The target is a DUF4219 domain-containing protein from Agaricales.

Target sequence: MSDTTSTNVYRIDPLLGAENYAVWKIKMTDILTDQSLLEYADGSSKPPEKDDAALAAWKTKDRKALSTIRLRVGDGPLVYIAGATTSKQAWDALSVDVRSA

Starting minibinder sequence: VMALFRAMINDFRDAKADLREAEGSPDAGSKKGKKRIKSYRSDVEYRESNVVKKLEEVKENGLASEEELAEMEAMLKEAAA

The predicted pose of the binder on its target:
């Protein structure tokens, strides 16, 4: 049984392809914004270079953003982000390979 | 379903590896080392929760065969060890 109300508002239809990309992106952007993770996906947050503790915190947030995206991508389009190691890589790959498909 | 679950297990493993590296670092007792450990420990907990919840979802909704479920449970057991 889910114990968090936040997961209920985050349930969306998974990305299946170009036919639902636009609606999916709107909803996914809202989810990422609500979790303060959009800046990792859109690339406006950069990994710090000098502080290992700050880098660990950034990396943890970026991995959360990546997980959040991946959990809402169907098995078909998942192939486009299988090699992505950052949320920005995944976010950009979906916009290139799924939106224009 | 198996591709996503395997990716989630790999995330859990990676988070555990980062935590272990941070805990074994010479600066682990410093203020910065403790912050680094806290961040990775939080990620490990998040990843474990994600995998557990996904497995429960798969079971509740009949999304996997008995063989796939056994594989998923074995992966989680190994990763959690």
């Amino acid at each position: 049984m889910s114990d968090t109300t936040s997961t209920n508002v985050y349930r969306i239809d998974p990305l299946l392809g170009a036919e639902n990309y636009a609606v999916w992106k709107i909803k996914m952007t809202d989810i990422l914004t609500d979790q303060s993770l959009l800046e990792y996906a859109d690339g406006s947050s950069k990994p710090p270079e000098k502080d290992d503790a700050a880098l660990a915190a950034w990396k943890t947030k970026d991995r959360k953003a990546l997980s959040t995206i991946r959990l809402r991508v169907g098995d078909g389009p998942l192939v486009y982000i299988a090699g992505a190691t950052t949320s920005k890589q995944a976010w950009d790959a979906l916009s290139v390979d799924v939106r224009s498909a | 379903v198996m591709a996503l679950f395997r990716a989630m297990i790999n995330d859990f493993r990676d988070a555990k590896a980062d935590l272990r590296e941070a805990e074994g670092s010479p600066d682990a007792g410093s203020k910065k080392g403790k912050k680094r450990i806290k961040s990775y420990r939080s990620d490990v907990e998040y990843r474990e929760s994600n995998v557990v919840k996904k497995l429960e979802e798969v079971k509740e909704n009949g999304l996997a065969s008995e063989e796939e479920l056994a594989e998923m449970e074995a992966m989680l057991k190994e990763a959690a060890a």

All structures and binding outcomes described here were computed rather than measured.

## Round 1: A7Q

Ala7, in the binder's first helix, only grazed the target's Arg70. Substituting glutamine was predicted to weaken binding greatly relative to the starting design, which served as the first reference. The variant could not be placed reliably on the target. A polar amide may suit this spot poorly.

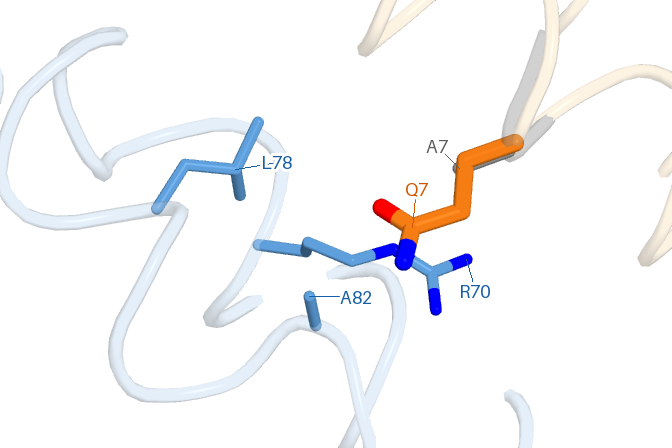
A7Q overlaid on the earlier pose near Arg70, Leu78 and Ala82, with the old side chain gray, the new one orange and target residues blue. Here and below, any dashes link polar atoms that lie close in one sampled model; the text follows the consensus of the predictions, so the two can differ.

## Round 2: A7P

The same alanine, at the edge of the target's Arg70, became proline. This variant ranked far worse than the reference. Its binding position was uncertain, plausibly because proline lacks a backbone NH and disrupts helices.

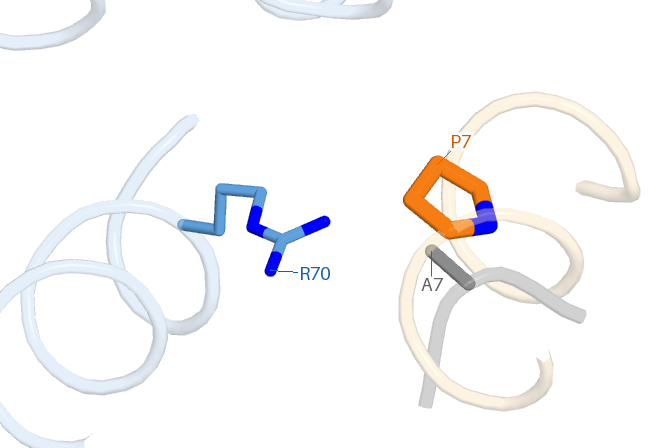
A7P beside the target's Arg70.

## Round 3: Y46R

Tyr46, in the binder's second helix, rested against the target's Lys64. Arginine in its place scored below the reference. No dependable pose emerged. Losing the ring may have removed useful packing, and a positive charge beside lysine could add repulsion.

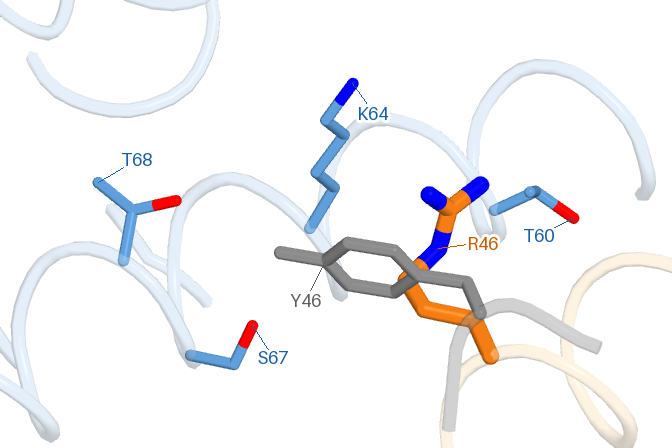
Y46R with the target's Thr60, Lys64, Ser67 and Thr68.

## Round 4: K32I

Lys32, also in the second helix, lightly touched the target's Asp51 and Ala53. Isoleucine was predicted to destabilize the complex severely. The model found no convincing arrangement, perhaps because even a loose attraction between lysine and aspartate had helped orient the binder.

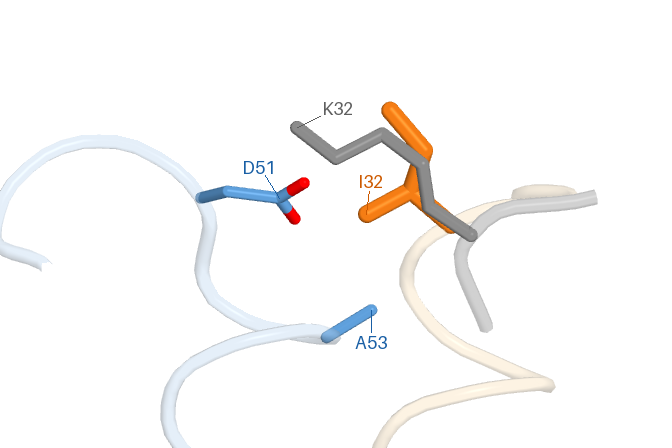
K32I near the target's Asp51 and Ala53.

## Round 5: K53E

This substitution reversed the charge of Lys53, a second-helix binder residue with no consistent target contact. The result scored far below the reference. Its pose was unreliable, and the contacts do not explain why.

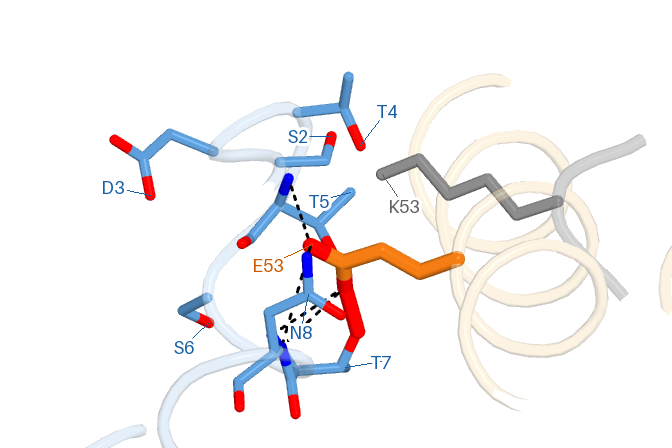
K53E with the target's N-terminal stretch from Ser2 to Asn8.

## Round 6: Y46Q

Glutamine replaced the binder's Tyr46, which lay against the target's Lys64. Binding was predicted to weaken sharply. The binder again lacked a well-defined position. Since glutamine is neutral, repulsion could not account for both this result and arginine's, making the missing ring a likelier common cause.

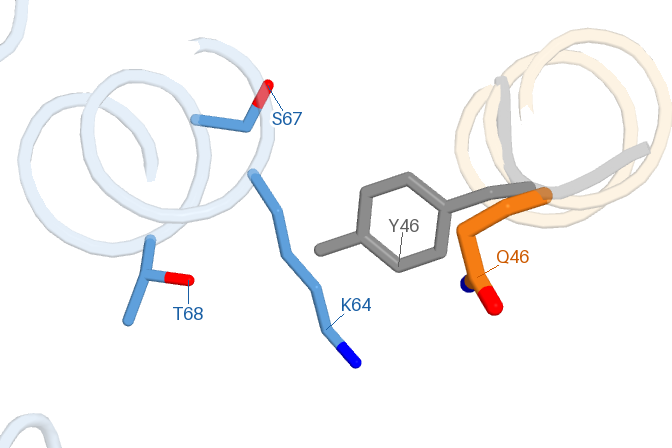
Y46Q overlaid on the earlier pose beside the target's Lys64, Ser67 and Thr68.

## Round 7: A7W

The binder's Ala7, with its marginal contact to Arg70, was enlarged to tryptophan. The variant ranked level with the reference and was not kept. Trp7 lay against the target's Arg70, Leu78 and Ala82, while the binder's Leu4 lost its contact with Arg70, so gain and loss may have cancelled. Size alone was therefore unlikely to explain the glutamine result.

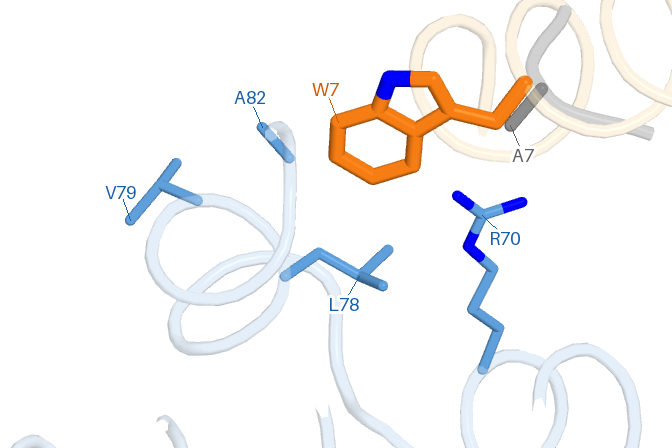
A7W among the target's Arg70, Leu78, Val79 and Ala82.

## Round 8: R47Q

Arg47, in the binder's second helix, leaned on the target's Arg63 and hydrogen-bonded to its backbone and to Ser67. Glutamine was predicted to strengthen binding, and this variant became the reference. Gln47 kept only the Ser67 bond, while the binder's Asp43 settled against Arg63, already its salt-bridge partner. Removing a positive charge from beside the target's arginine probably outweighed the lost contacts.

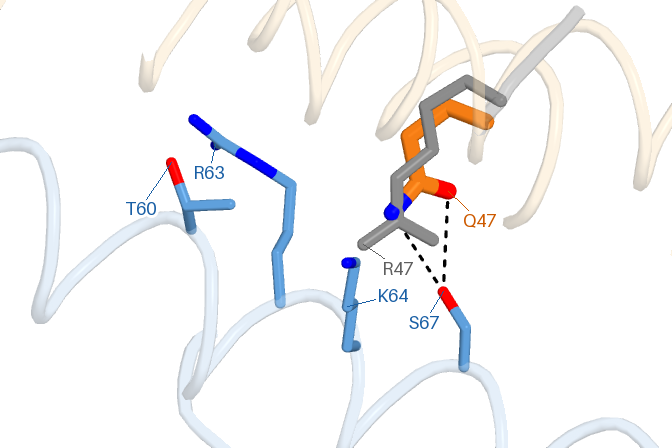
R47Q with the target's Thr60, Arg63, Lys64 and Ser67.

## Round 9: Y46E

On the new reference, the binder's Tyr46 still contacted the target's Lys64 and was changed to glutamate. This ranked much worse. No trustworthy pose was found, suggesting that a charge complementary to lysine could not replace the ring.

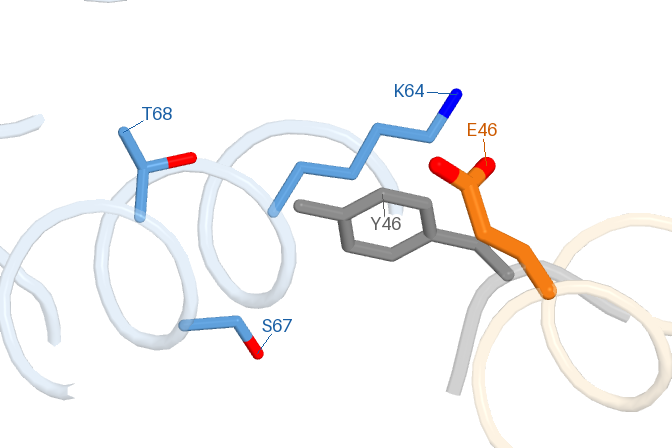
Y46E overlaid on the earlier pose near the target's Lys64, Ser67 and Thr68.

## Round 10: S39Y

Ser39, in the binder's second helix, touched the target's Ala56 and hydrogen-bonded to Thr60 through the backbone. Tyrosine left predicted binding essentially unchanged, so serine stayed. Tyr39 preserved both interactions and also reached Ala57. A backbone bond can survive a side-chain swap, which may explain the tolerance.

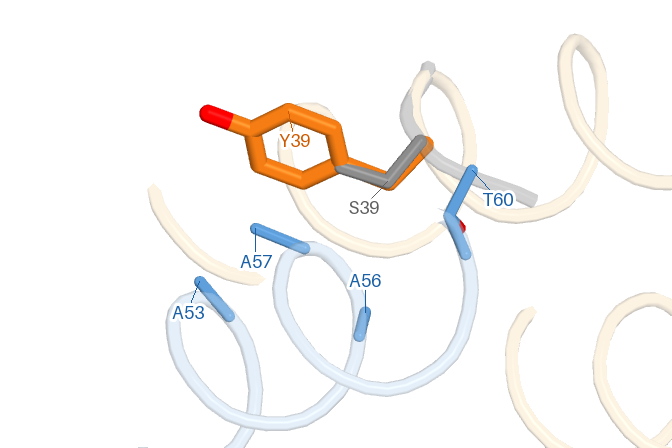
S39Y beside the target's Ala53, Ala56, Ala57 and Thr60.

## Round 11: D11T

Asp11, in the binder's first helix, lay against the target's Arg63 and formed a salt bridge with Arg70. Threonine was predicted to stabilize the complex and joined R47Q in the reference. Thr11 retained the Arg63 contact and hydrogen-bonded to Arg70. The binder's Ala15 moved against Arg63, while Asp43 lost its close packing there. Threonine may fit better because it offers a polar partner without the cost of stripping water from a charge.

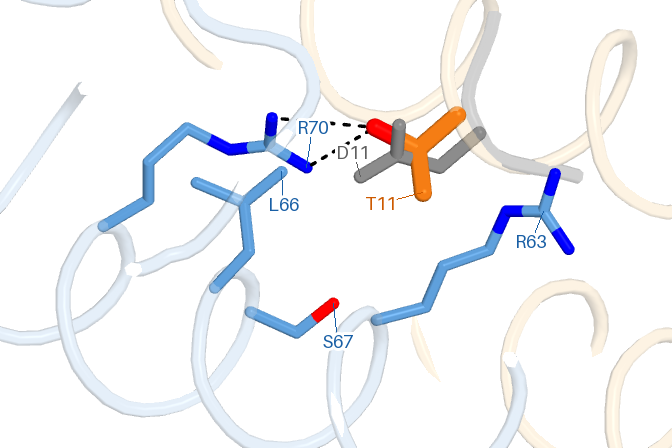
D11T with the target's Arg63, Leu66, Ser67 and Arg70.

## Round 12: Y46E

Glutamate again replaced the binder's Tyr46 beside the target's Lys64, now with Thr11 present. The variant scored below the reference. This time it had a defined pose, in which Glu46 touched Lys64 but formed no salt bridge. Its smaller side chain probably covered the lysine less well than a flat ring did.

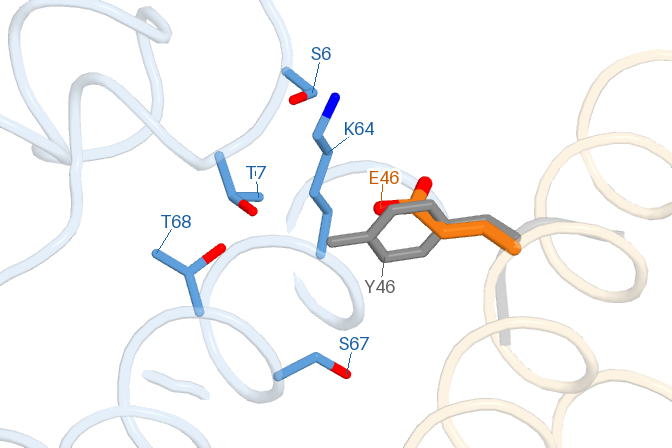
Y46E with the target's Ser6, Thr7, Lys64, Ser67 and Thr68.

## Round 13: D14W

Asp14, in the binder's first helix, only brushed the target's Arg63. With tryptophan there, the design scored about the same, and the reference stood. Trp14 reached the target's Thr85, but the binder's Ala15 lost contact with Arg63. Added bulk again seemed to trade one contact for another.

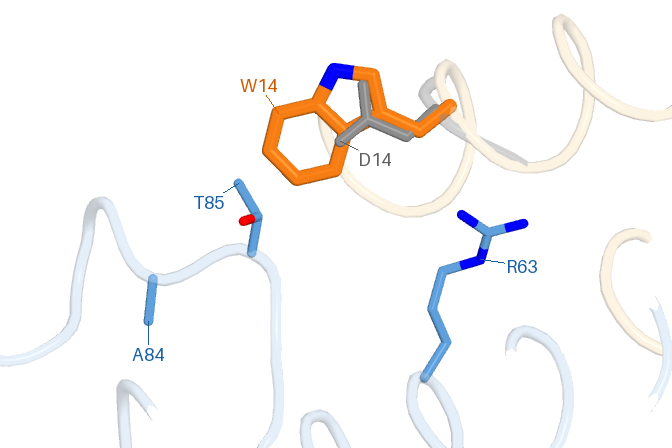
D14W near the target's Arg63, Ala84 and Thr85.

## Round 14: Q47Y

The binder's Gln47, hydrogen-bonded to the target's Ser67, was exchanged for tyrosine. A large loss of binding was predicted. The complex had no reliable geometry. Arginine and glutamine are both flexible and both reached Ser67, whereas a rigid ring may have been unable to fit.

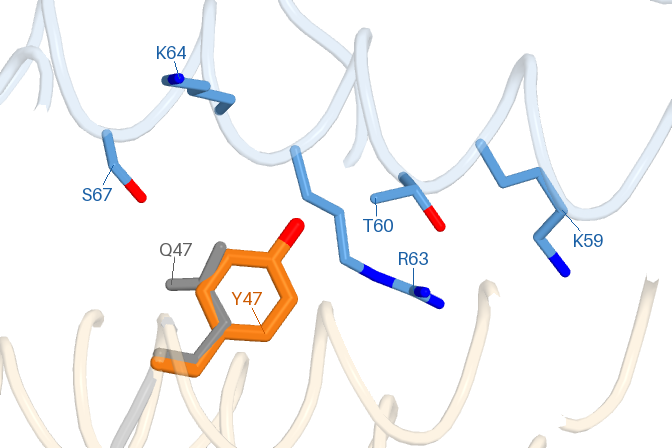
Q47Y overlaid on the earlier pose with the target's Lys59, Thr60, Arg63, Lys64 and Ser67.

## Round 15: V1P

Val1, at the binder's N-terminus, initially made a backbone hydrogen bond to the target's Asp75 but by now hardly touched it. Proline ranked better and was carried into the reference. Pro1 had no lasting target contact, so the contacts do not explain the gain. Proline often suits the start of a helix and may have steadied this one.

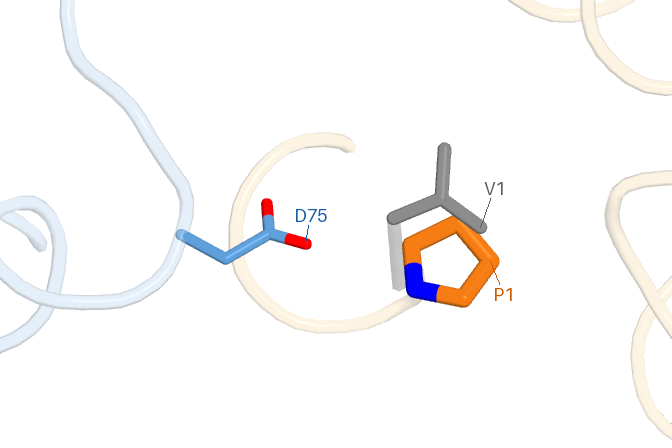
V1P near the target's Asp75.

## Round 16: Y40N

Tyr40, in the binder's second helix, lay across the target's Ala56 and Lys59. Asparagine was predicted to destabilize the complex substantially. Asn40 only skimmed Ala56, and a new salt bridge between the binder's Arg36 and the target's Asp52 did not compensate. The short amide probably left nonpolar surface uncovered.

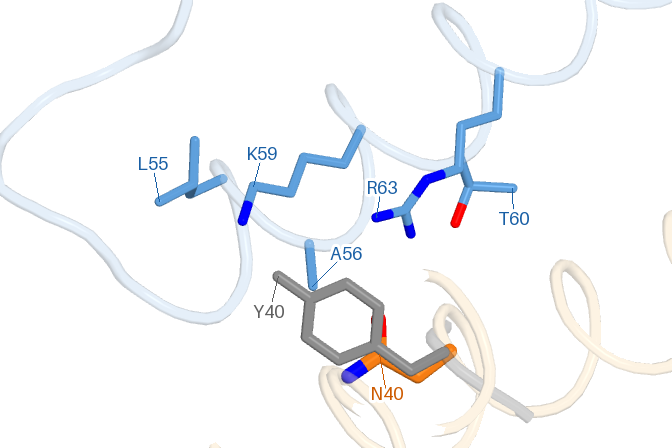
Y40N with the target's Leu55, Ala56, Lys59, Thr60 and Arg63.

## Round 17: T11D

The binder's Thr11, which touched the target's Arg63 and hydrogen-bonded to Arg70, was returned to aspartate. The reversal ranked worse, so threonine remained. Asp11 kept the Arg63 contact and restored the Arg70 salt bridge. Agreement with round 11 supported the inference that a neutral partner suits this site better than a charged one.

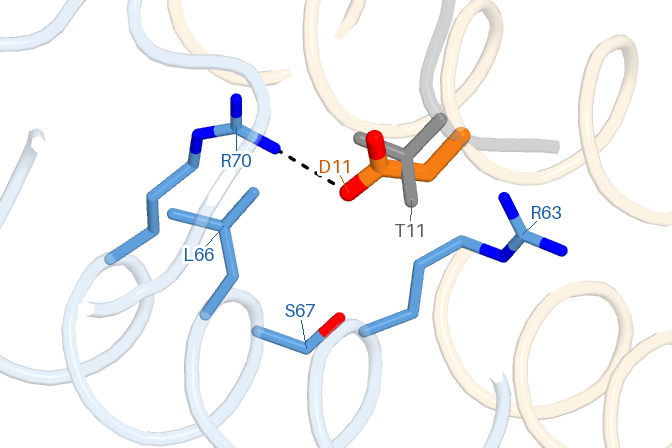
T11D beside the target's Arg63, Leu66, Ser67 and Arg70.

## Round 18: Y40E

Glutamate replaced the binder's Tyr40, which covered the target's Ala56 and Lys59. The design scored far below the reference. In a shifted pose, Glu40 hydrogen-bonded to Thr60 and formed a salt bridge with Arg63, while the binder's Tyr46 and Asn50 reached the target's Thr68 and Leu71, respectively. The binder's Asp18 lost its bridge to Lys59, Lys35 left Ala53, and Arg36 left Asp52. The tyrosine ring apparently helped hold the helices in register.

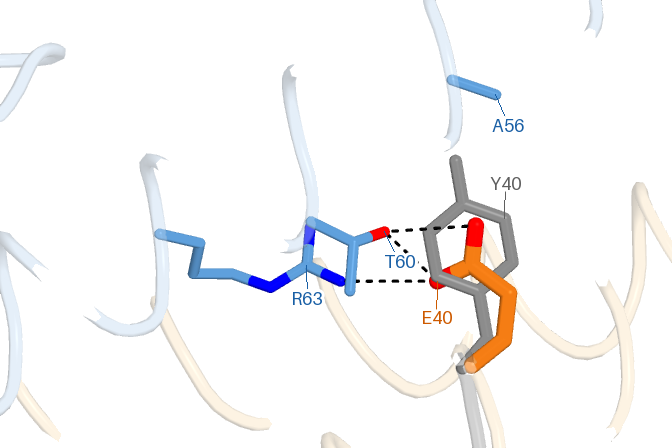
Y40E with the target's Ala56, Thr60 and Arg63, showing the old binder overlaid on the new pose.

## Round 19: R36A

Arg36, in the binder's second helix, stretched over the target's Asp52, Ala53 and Ala56. Trimming it to alanine made no appreciable difference to predicted binding, and arginine was retained. Ala36 touched those residues only faintly. The binder's Lys32 settled onto Asp51 and Ala53, perhaps compensating, although its Asp27 came close to the like-charged Asp52.

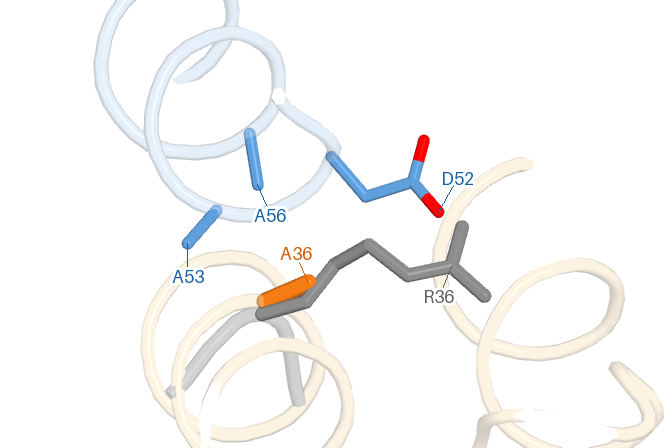
R36A beside the target's Asp52, Ala53 and Ala56.

## The final design and the target's preferences

The best design carried V1P, D11T and R47Q. It ranked far better than the start, and its interface was modelled with confidence.

Final sequence: PMALFRAMINTFRDAKADLREAEGSPDAGSKKGKKRIKSYRSDVEYQESNVVKKLEEVKENGLASEEELAEMEAMLKEAAA

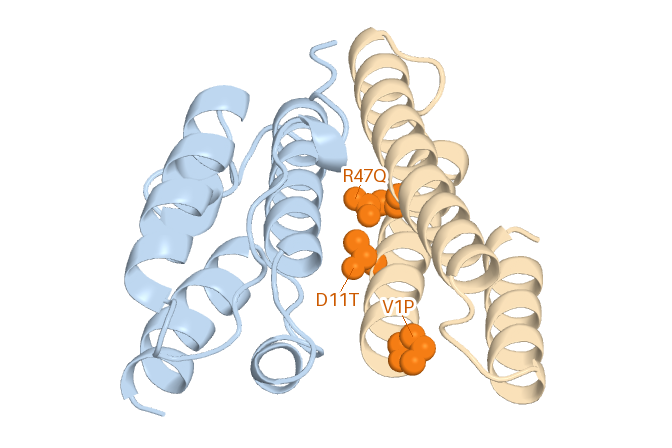
The final complex, with the target pale blue, the binder pale orange and side chains that differ from the start as orange spheres.

The predictions favored two binder helices lying along the target's positively charged helical face. Tyrosines at binder positions 40 and 46 covered the target's Ala56, Lys59 and Lys64, and every replacement tried ranked worse. Neutral hydrogen-bonding side chains were preferred near the target's arginines: Thr11 for Arg70 and Gln47 for Ser67. Proline was favored at position 1, outside the interface.

The binder's Asp18 formed salt bridges to Lys59 and Arg63, Asp43 to Arg63, and Lys32 to Asp51. Its Leu4 and Met8 supplied nonpolar contacts around the target's Leu78 and Leu71. Of these binder residues, only Lys32 was tested, and isoleucine was a poor substitute.

The predictions argued against glutamine or proline at position 7, tyrosine at 47 and glutamate at 53. Large aromatics at 7, 14 and 39 brought no net gain, and Arg36 appeared dispensable. Above all, they favored keeping both tyrosine rings and not assuming that each positive target residue needs an acidic partner.